User: The target is a YabP/YqfC family sporulation protein from Bacillota.

Target sequence: MNRFEDSDILTKTAELLDLPMDVVAGLPNLELLGDRQLFLSHHQGILSYSDTAIDVNCGALLVRVRGRGLQLLSMTGDEMRIGGTIEGIELTR

Starting binder: HSVRIEFGVEVQEVMVGGKRAYLIALLRFEEEDGKSEIELAVPPVFVGLDASLEEIYEELVKYIEKNIKDPEEREKLKEVAKEAVEKVRELQ

Structure prediction before any mutation:
């Protein structure tokens, strides 16, 4: 009887099904355009919003964007884009 | 050169300045030559949790008329604003 206690099984299953690792693991994907824009995917909504800090629920991670003049530029149920001057990004479990 | 334009809405409860509010994002979807873009059609709209559904709709229409000049887009966004009000009702 095979045991499925090995976490490597999830990785191999994702590769066989041609799934991106971030979809299988449930992690957000973050892309920075310099310090001026952040593109974020696989979010579960905004928790707190101000021009100096935006907190985003990403399930297992909380993503805090810090800066000045922060503004939401676009948002769907899965993706968002934040503009402004970004001074830091904090990832918390 | 082909362009398709559609409209939608996202509604979330968020914290703004220590107070709970609804964030209402009116969305413009544009597909041009097979490439898709999503942007806010108007600036993000924040309304307090104590606003009536009528007050929310009126605020959304105000933003639409201020920011959108094309009459067809205005009317489509007003229909989306009705959807936004329904989403707020479901959150209550």
């Amino acid at each position: 009887m095979n045991r499925f206690e090995d976490s490597d099984i999830l990785t191999k299953t994702a590769e066989l099904l041609d799934l991106p690792m971030d979809v299988v693991a449930g992690l957000p994907n973050l892309e920075l355009l310099g310090d001026r824009q952040l593109f974020l995917s696989h979010h579960q909504g905004i928790l707190s919003y101000s021009d100096t800090a935006i907190d985003v629920n990403c399930g297992a991670l909380l993503v805090r964007v810090r800066g000045r003049g922060l503004q939401l530029l676009s948002m769907t149920g899965d993706e968002m884009r934040i503009g402004g001057t970004i001074e830091g990004i904090e990832l918390t479990r | 050169h082909s362009v398709r334009i559609e409209f939608g809405v996202e509604v979330q409860e968020v914290m703004v300045g220590g107070k709970r509010a609804y964030l209402i994002a009116l969305l413009r979807f544009e597909e041009e030559d097979g490439k898709s873009e999503i942007e806010l059609a108007v600036p993000p709209v924040f309304v307090g949790l104590d606003a009536s559904l009528e007050e929310i709709y009126e605020e959304l229409v105000k933003y639409i008329e201020k920011n959108i000049k094309d009459p067809e887009e205005r009317e489509k966004l007003k229909e989306v604003a009705k959807e936004a009000v329904e989403k707020v009702r479901e959150l209550q």

Advisor: All structures and binding outcomes here are computational estimates, and none has been measured.

User: Is there any binding benefit from G17->M with I38->Q in the binder?

Advisor: None; the pair is a predicted liability. Loop residue G17 grazes target Y49, and I38 in strand 3 rests against target T76. The mutant has no reliable pose, and neither change can be blamed individually.

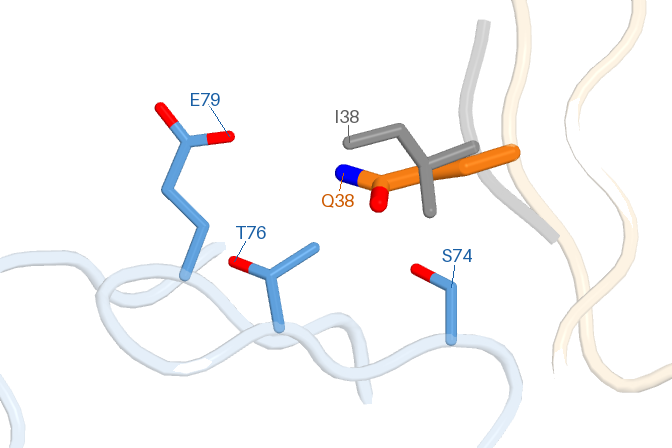
I38->Q beside target S74, T76 and E79, with the old side chain gray, the new one orange and target residues blue. In every panel, a dashed line is a polar contact in that particular model; the description keeps to bonds found in a majority of the models.

User: Which binds more tightly, the E39->L mutant or the reference, still the starting binder?

Advisor: Neither; they look equivalent in the predictions. Either side chain at this strand 3 position only brushes target L73 and S74. Binder I38 gains a backbone hydrogen bond to target S74, without evident benefit. E39 stays.

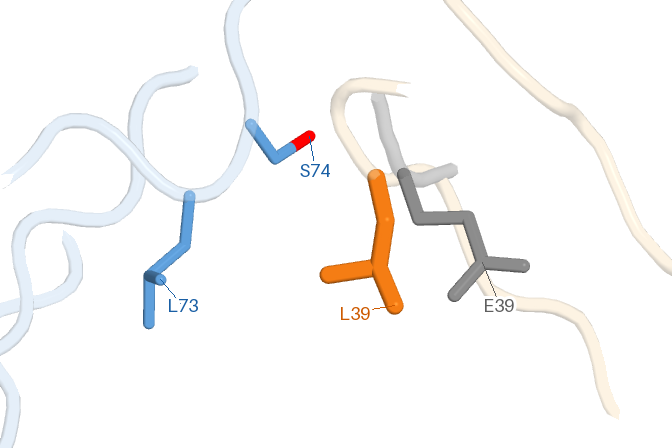
E39->L beside target L73 and S74.

User: Does L27->I strengthen the binder's hold?

Advisor: Yes, predicted binding strengthens, making this the reference. In strand 2, leucine sits against target M75, which isoleucine hardly reaches, while binder L40 trades contact with target L73 for S74. The contacts don't clearly explain the gain, though isoleucine's branching generally suits strands.

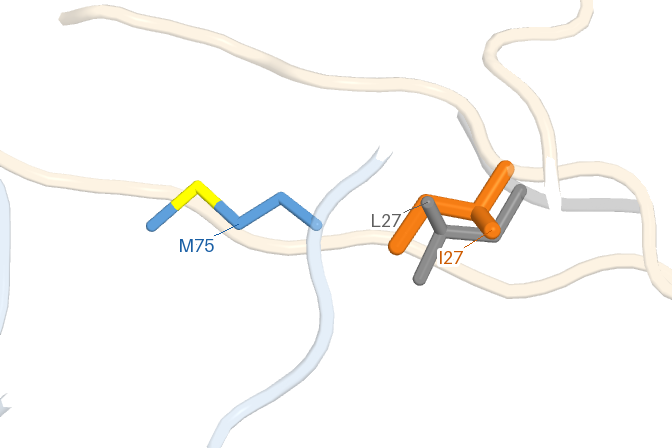
L27->I beside target M75.

User: Do Q12->M and E39->M together compromise recognition?

Advisor: No, predicted recognition improves, and both carry forward. Q12 in strand 1 lies against target G45 and M75 and hydrogen-bonds to the backbone of I46. Methionine gives up that bond but nestles against all three, plausibly suiting this nonpolar patch. M39 stays peripheral, though this mutant alone cannot divide the credit.

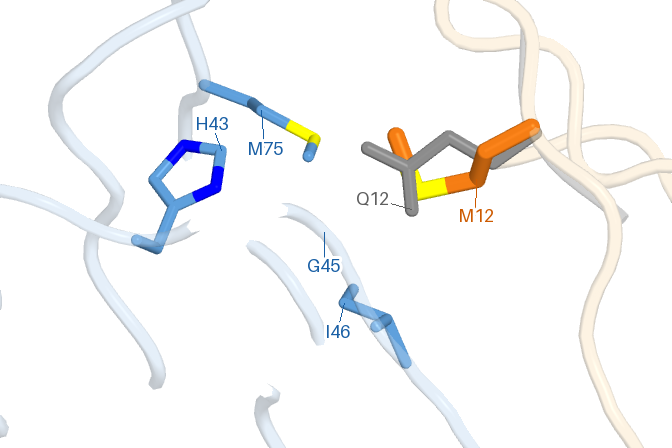
Q12->M among target H43, G45, I46 and M75.

User: Would the A25->V mutant outcompete the reference?

Advisor: No, it is predicted to lose. A25 in strand 2 has no consistent target contact, whereas valine reaches target L72 and M75. Binder M15 gains a backbone hydrogen bond to target S48, but binder L40 loses its backbone pairing with target L73. The added bulk may pry those strands apart.

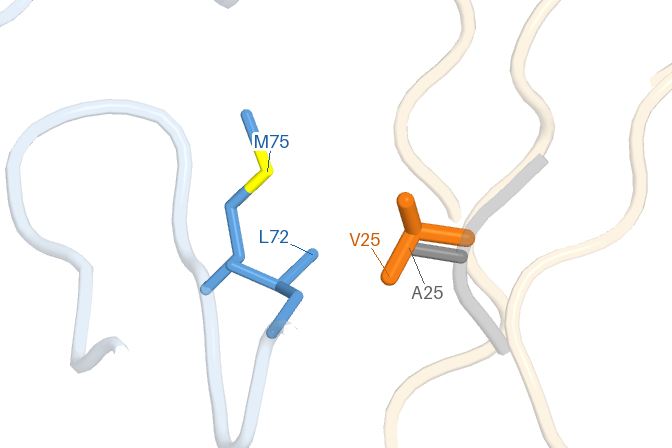
A25->V beside target L72 and M75.

User: Is L40->A an improvement or a regression?

Advisor: A large predicted regression. L40 in strand 3 presses against target L72 and S74 while its backbone pairs with L73. With alanine, no dependable pose emerges, suggesting that this pairing needs the support of leucine's nonpolar bulk.

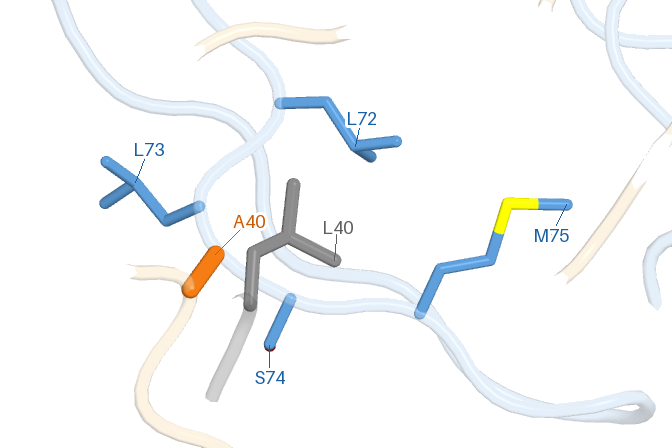
L40->A beside target L72, L73, S74 and M75.

User: Any benefit from L23->H with P44->F?

Advisor: None; predicted binding is far worse. L23 in strand 2 lightly touches target I46 and Y49, and loop residue P44 skims target Y49 and L72. A polar ring or a bulky one might fit poorly there, but the pose is uncertain and their effects are inseparable.

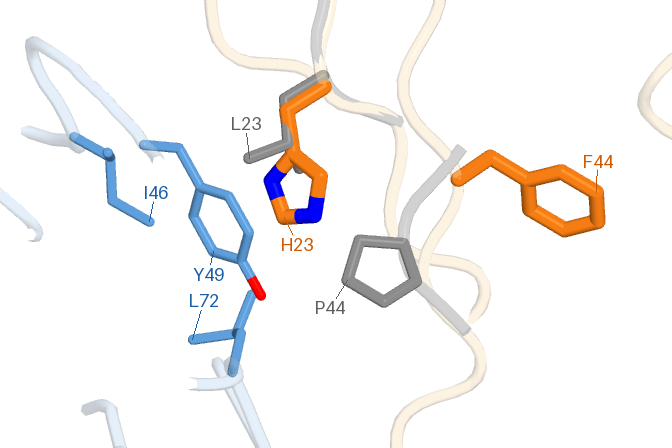
L23->H and P44->F, overlaid on the earlier design's pose, near target I46, Y49 and L72.

User: Which binds more tightly, the I38->D mutant or the reference?

Advisor: The mutant, by prediction, so it becomes the reference. Isoleucine leans on target T76, while aspartate makes only glancing contact with target S74, M75 and T76. A short polar side chain may suit this strand edge, although those contacts leave the gain unexplained.

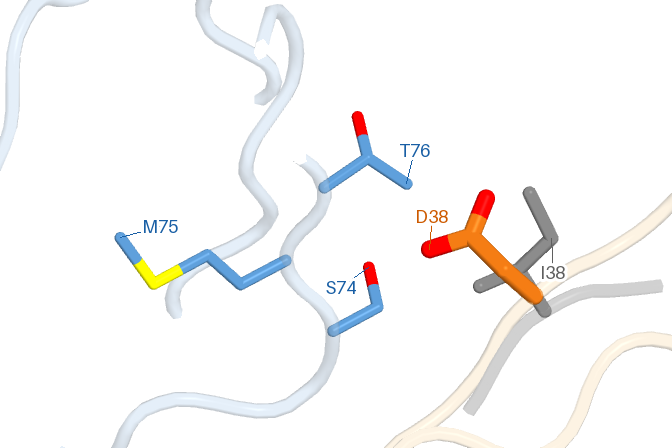
I38->D beside target S74, M75 and T76.

User: Does V16->E strengthen the binder's hold?

Advisor: Yes, modelled binding is stronger, and E16 joins the reference. Both side chains at this strand 1 position merely graze target Y49, so the contacts offer no reason.

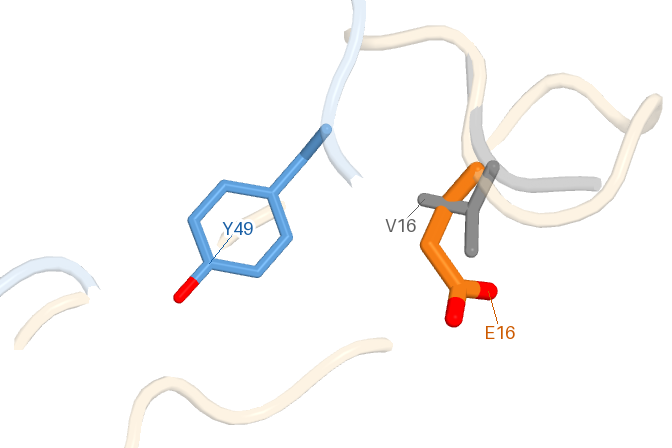
V16->E beside target Y49.

User: Does F46->A compromise recognition?

Advisor: Yes, severely, in the prediction. Binder F46 in strand 4 rests against target Y49, and alanine loses that contact. Binder P44 now leans on Y49, while binder M12 loses target G45. Proline apparently cannot make up for the missing aromatic ring.

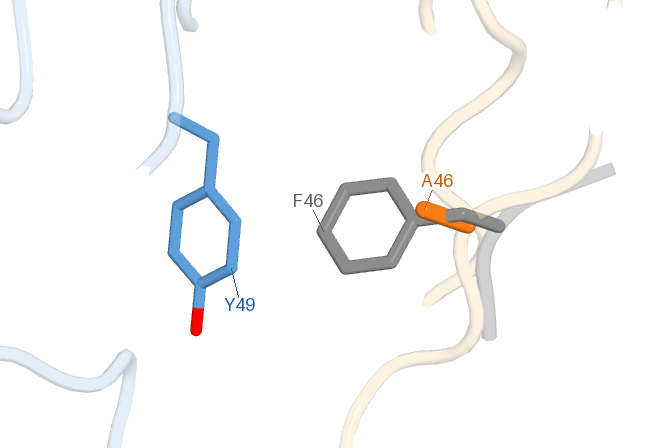
F46->A beside target Y49.

User: Would the F46->W mutant outcompete the reference?

Advisor: No, it is expected to lose by a wide margin. Phenylalanine's contact with target Y49 gives way to an unreliable pose. Tryptophan is aromatic too, but its larger ring system may not fit.

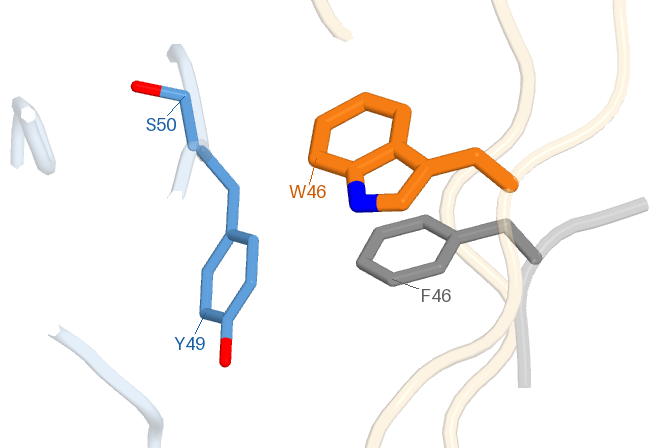
F46->W beside target Y49 and S50.

User: Is E10->P with I27->L an improvement or a regression?

Advisor: A steep predicted regression, with no trustworthy pose. E10 in strand 1 contacts target T76 and hydrogen-bonds to the backbone of G77. Proline cannot make that side-chain bond and tends to disrupt strands. However, I27->L also undoes an earlier gain beside target M75, so both may contribute.

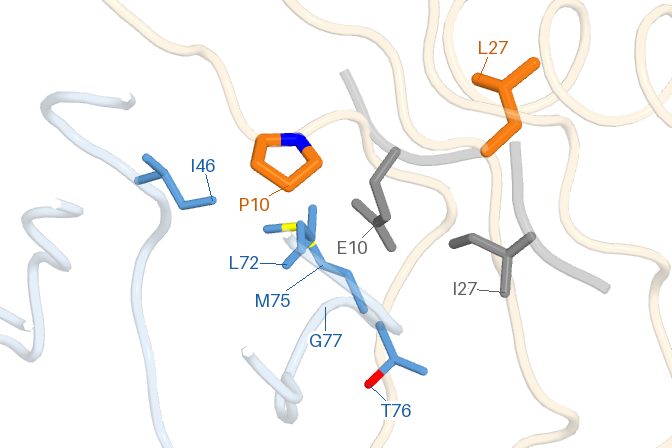
E10->P and I27->L, overlaid on the earlier design's pose, near target I46, L72, M75, T76 and G77.

User: Any binding benefit from P44->V?

Advisor: None; it is a major predicted liability. P44 only skims target Y49, Q71 and L72, yet the valine mutant has no convincing pose. Proline's rigidity may matter for shaping this binder loop.

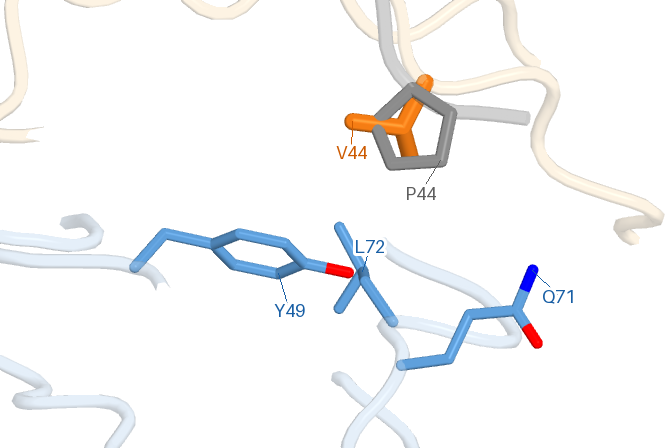
P44->V beside target Y49, Q71 and L72.

User: Which binds more tightly, the F46->Y mutant or the reference?

Advisor: The reference, by a large predicted margin. Tyrosine adds just a hydroxyl to the ring that meets target Y49, yet the pose becomes uncertain. Together with alanine and tryptophan, this suggests a snug site suited to a nonpolar ring of phenylalanine's size.

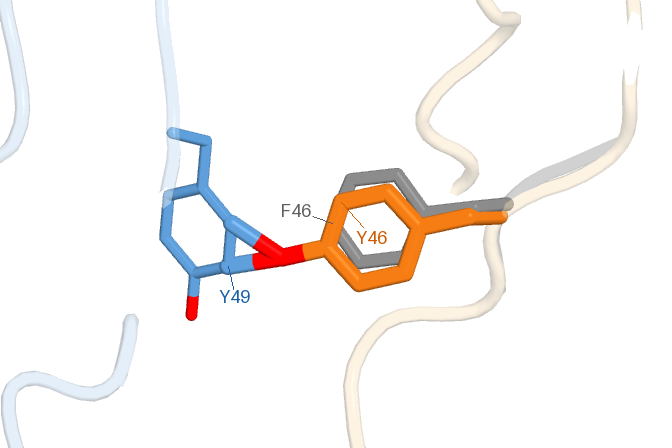
F46->Y beside target Y49.

User: Does M39->E strengthen the binder's hold?

Advisor: No, predicted binding stays roughly where it is, and M39 remains. Both residues only brush target L73 and S74. Since this reversal costs nothing evident, Q12->M probably accounts for the earlier joint gain.

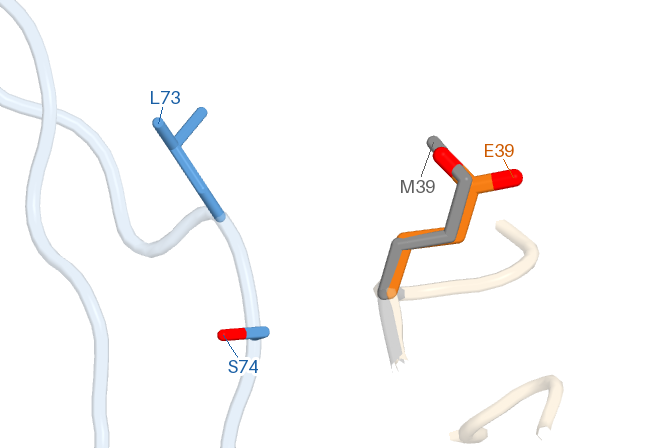
M39->E beside target L73 and S74.

User: Does L40->R compromise recognition?

Advisor: Yes, predicted recognition suffers greatly. Leucine fits against target L72, L73 and S74, whereas arginine just skims the last two, and backbone pairing with L73 passes to binder A41. Binder V14 gains target L47, and binder M39 replaces F29 against target T76. A long, charged side chain seems to shift the interface.

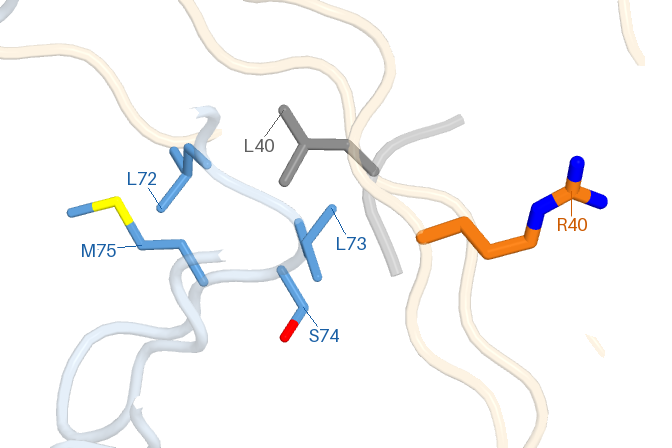
L40->R beside target L72, L73, S74 and M75.

User: Would a mutant with M12->F and G17->I outcompete the reference?

Advisor: No, it is predicted to fall far behind, with no credible pose. A rigid ring may fit target G45, I46 and M75 less well than flexible methionine, or the binder loop near target Y49 may need glycine. Neither change is tested alone.

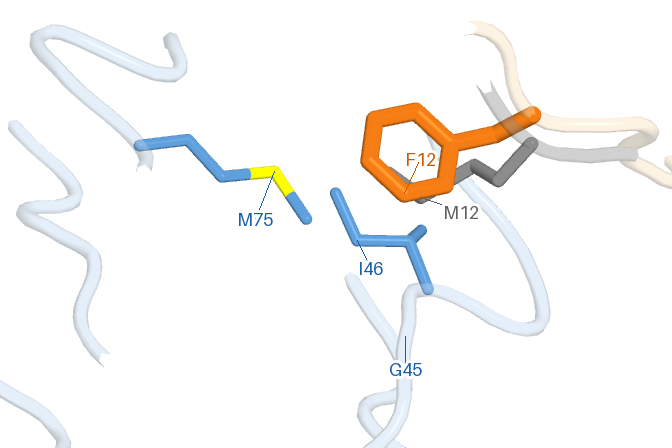
M12->F among target G45, I46 and M75.

User: Which design is best overall, and what does this target want?

Advisor: The best combines Q12->M, V16->E, L27->I, I38->D and E39->M. It has a confidently modelled interface and far better predicted binding than the start.

Final binder: HSVRIEFGVEVMEVMEGGKRAYLIALIRFEEEDGKSEDMLAVPPVFVGLDASLEEIYEELVKYIEKNIKDPEEREKLKEVAKEAVEKVRELQ

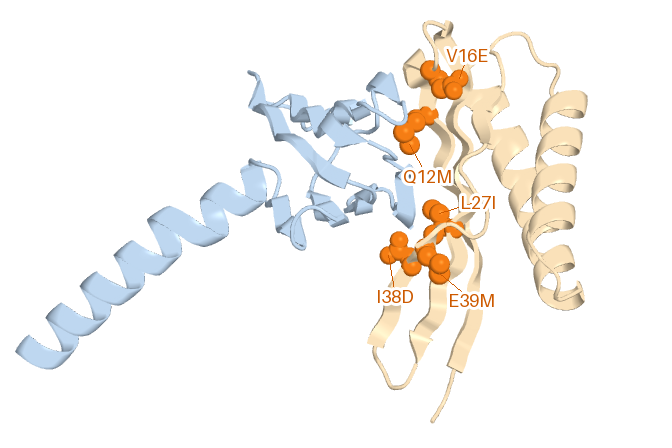
The final complex, with the target pale blue, the binder pale orange and side chains that differ from the start as orange spheres.

The predictions favor backbone pairing along two target strands: binder M15 with target L47 and Y49, and binder L40 with target L73. Nonpolar side chains support this, chiefly leucine at binder 40 against target L72 to S74, phenylalanine at 46 against target Y49, and methionine at 12 across target G45, I46 and M75. Binder V14, L23 and F29 add contact with target I46, Y49 and T76, respectively.

Acidic side chains fit at the rim. Binder E10 hydrogen-bonds to the backbone of target G77, and binder D38 to that of target M75, despite the like charge of target E79 nearby. The predictions also favor binder E16, I27 and P44 despite their light contacts, while position 39 accepts glutamate, leucine or methionine.

They disfavor extra bulk at binder 25, shrinking or charging L40, and replacing F46, even with another aromatic. Binder E10, G17 and L23 are sensible to keep, though the evidence there comes only from paired changes.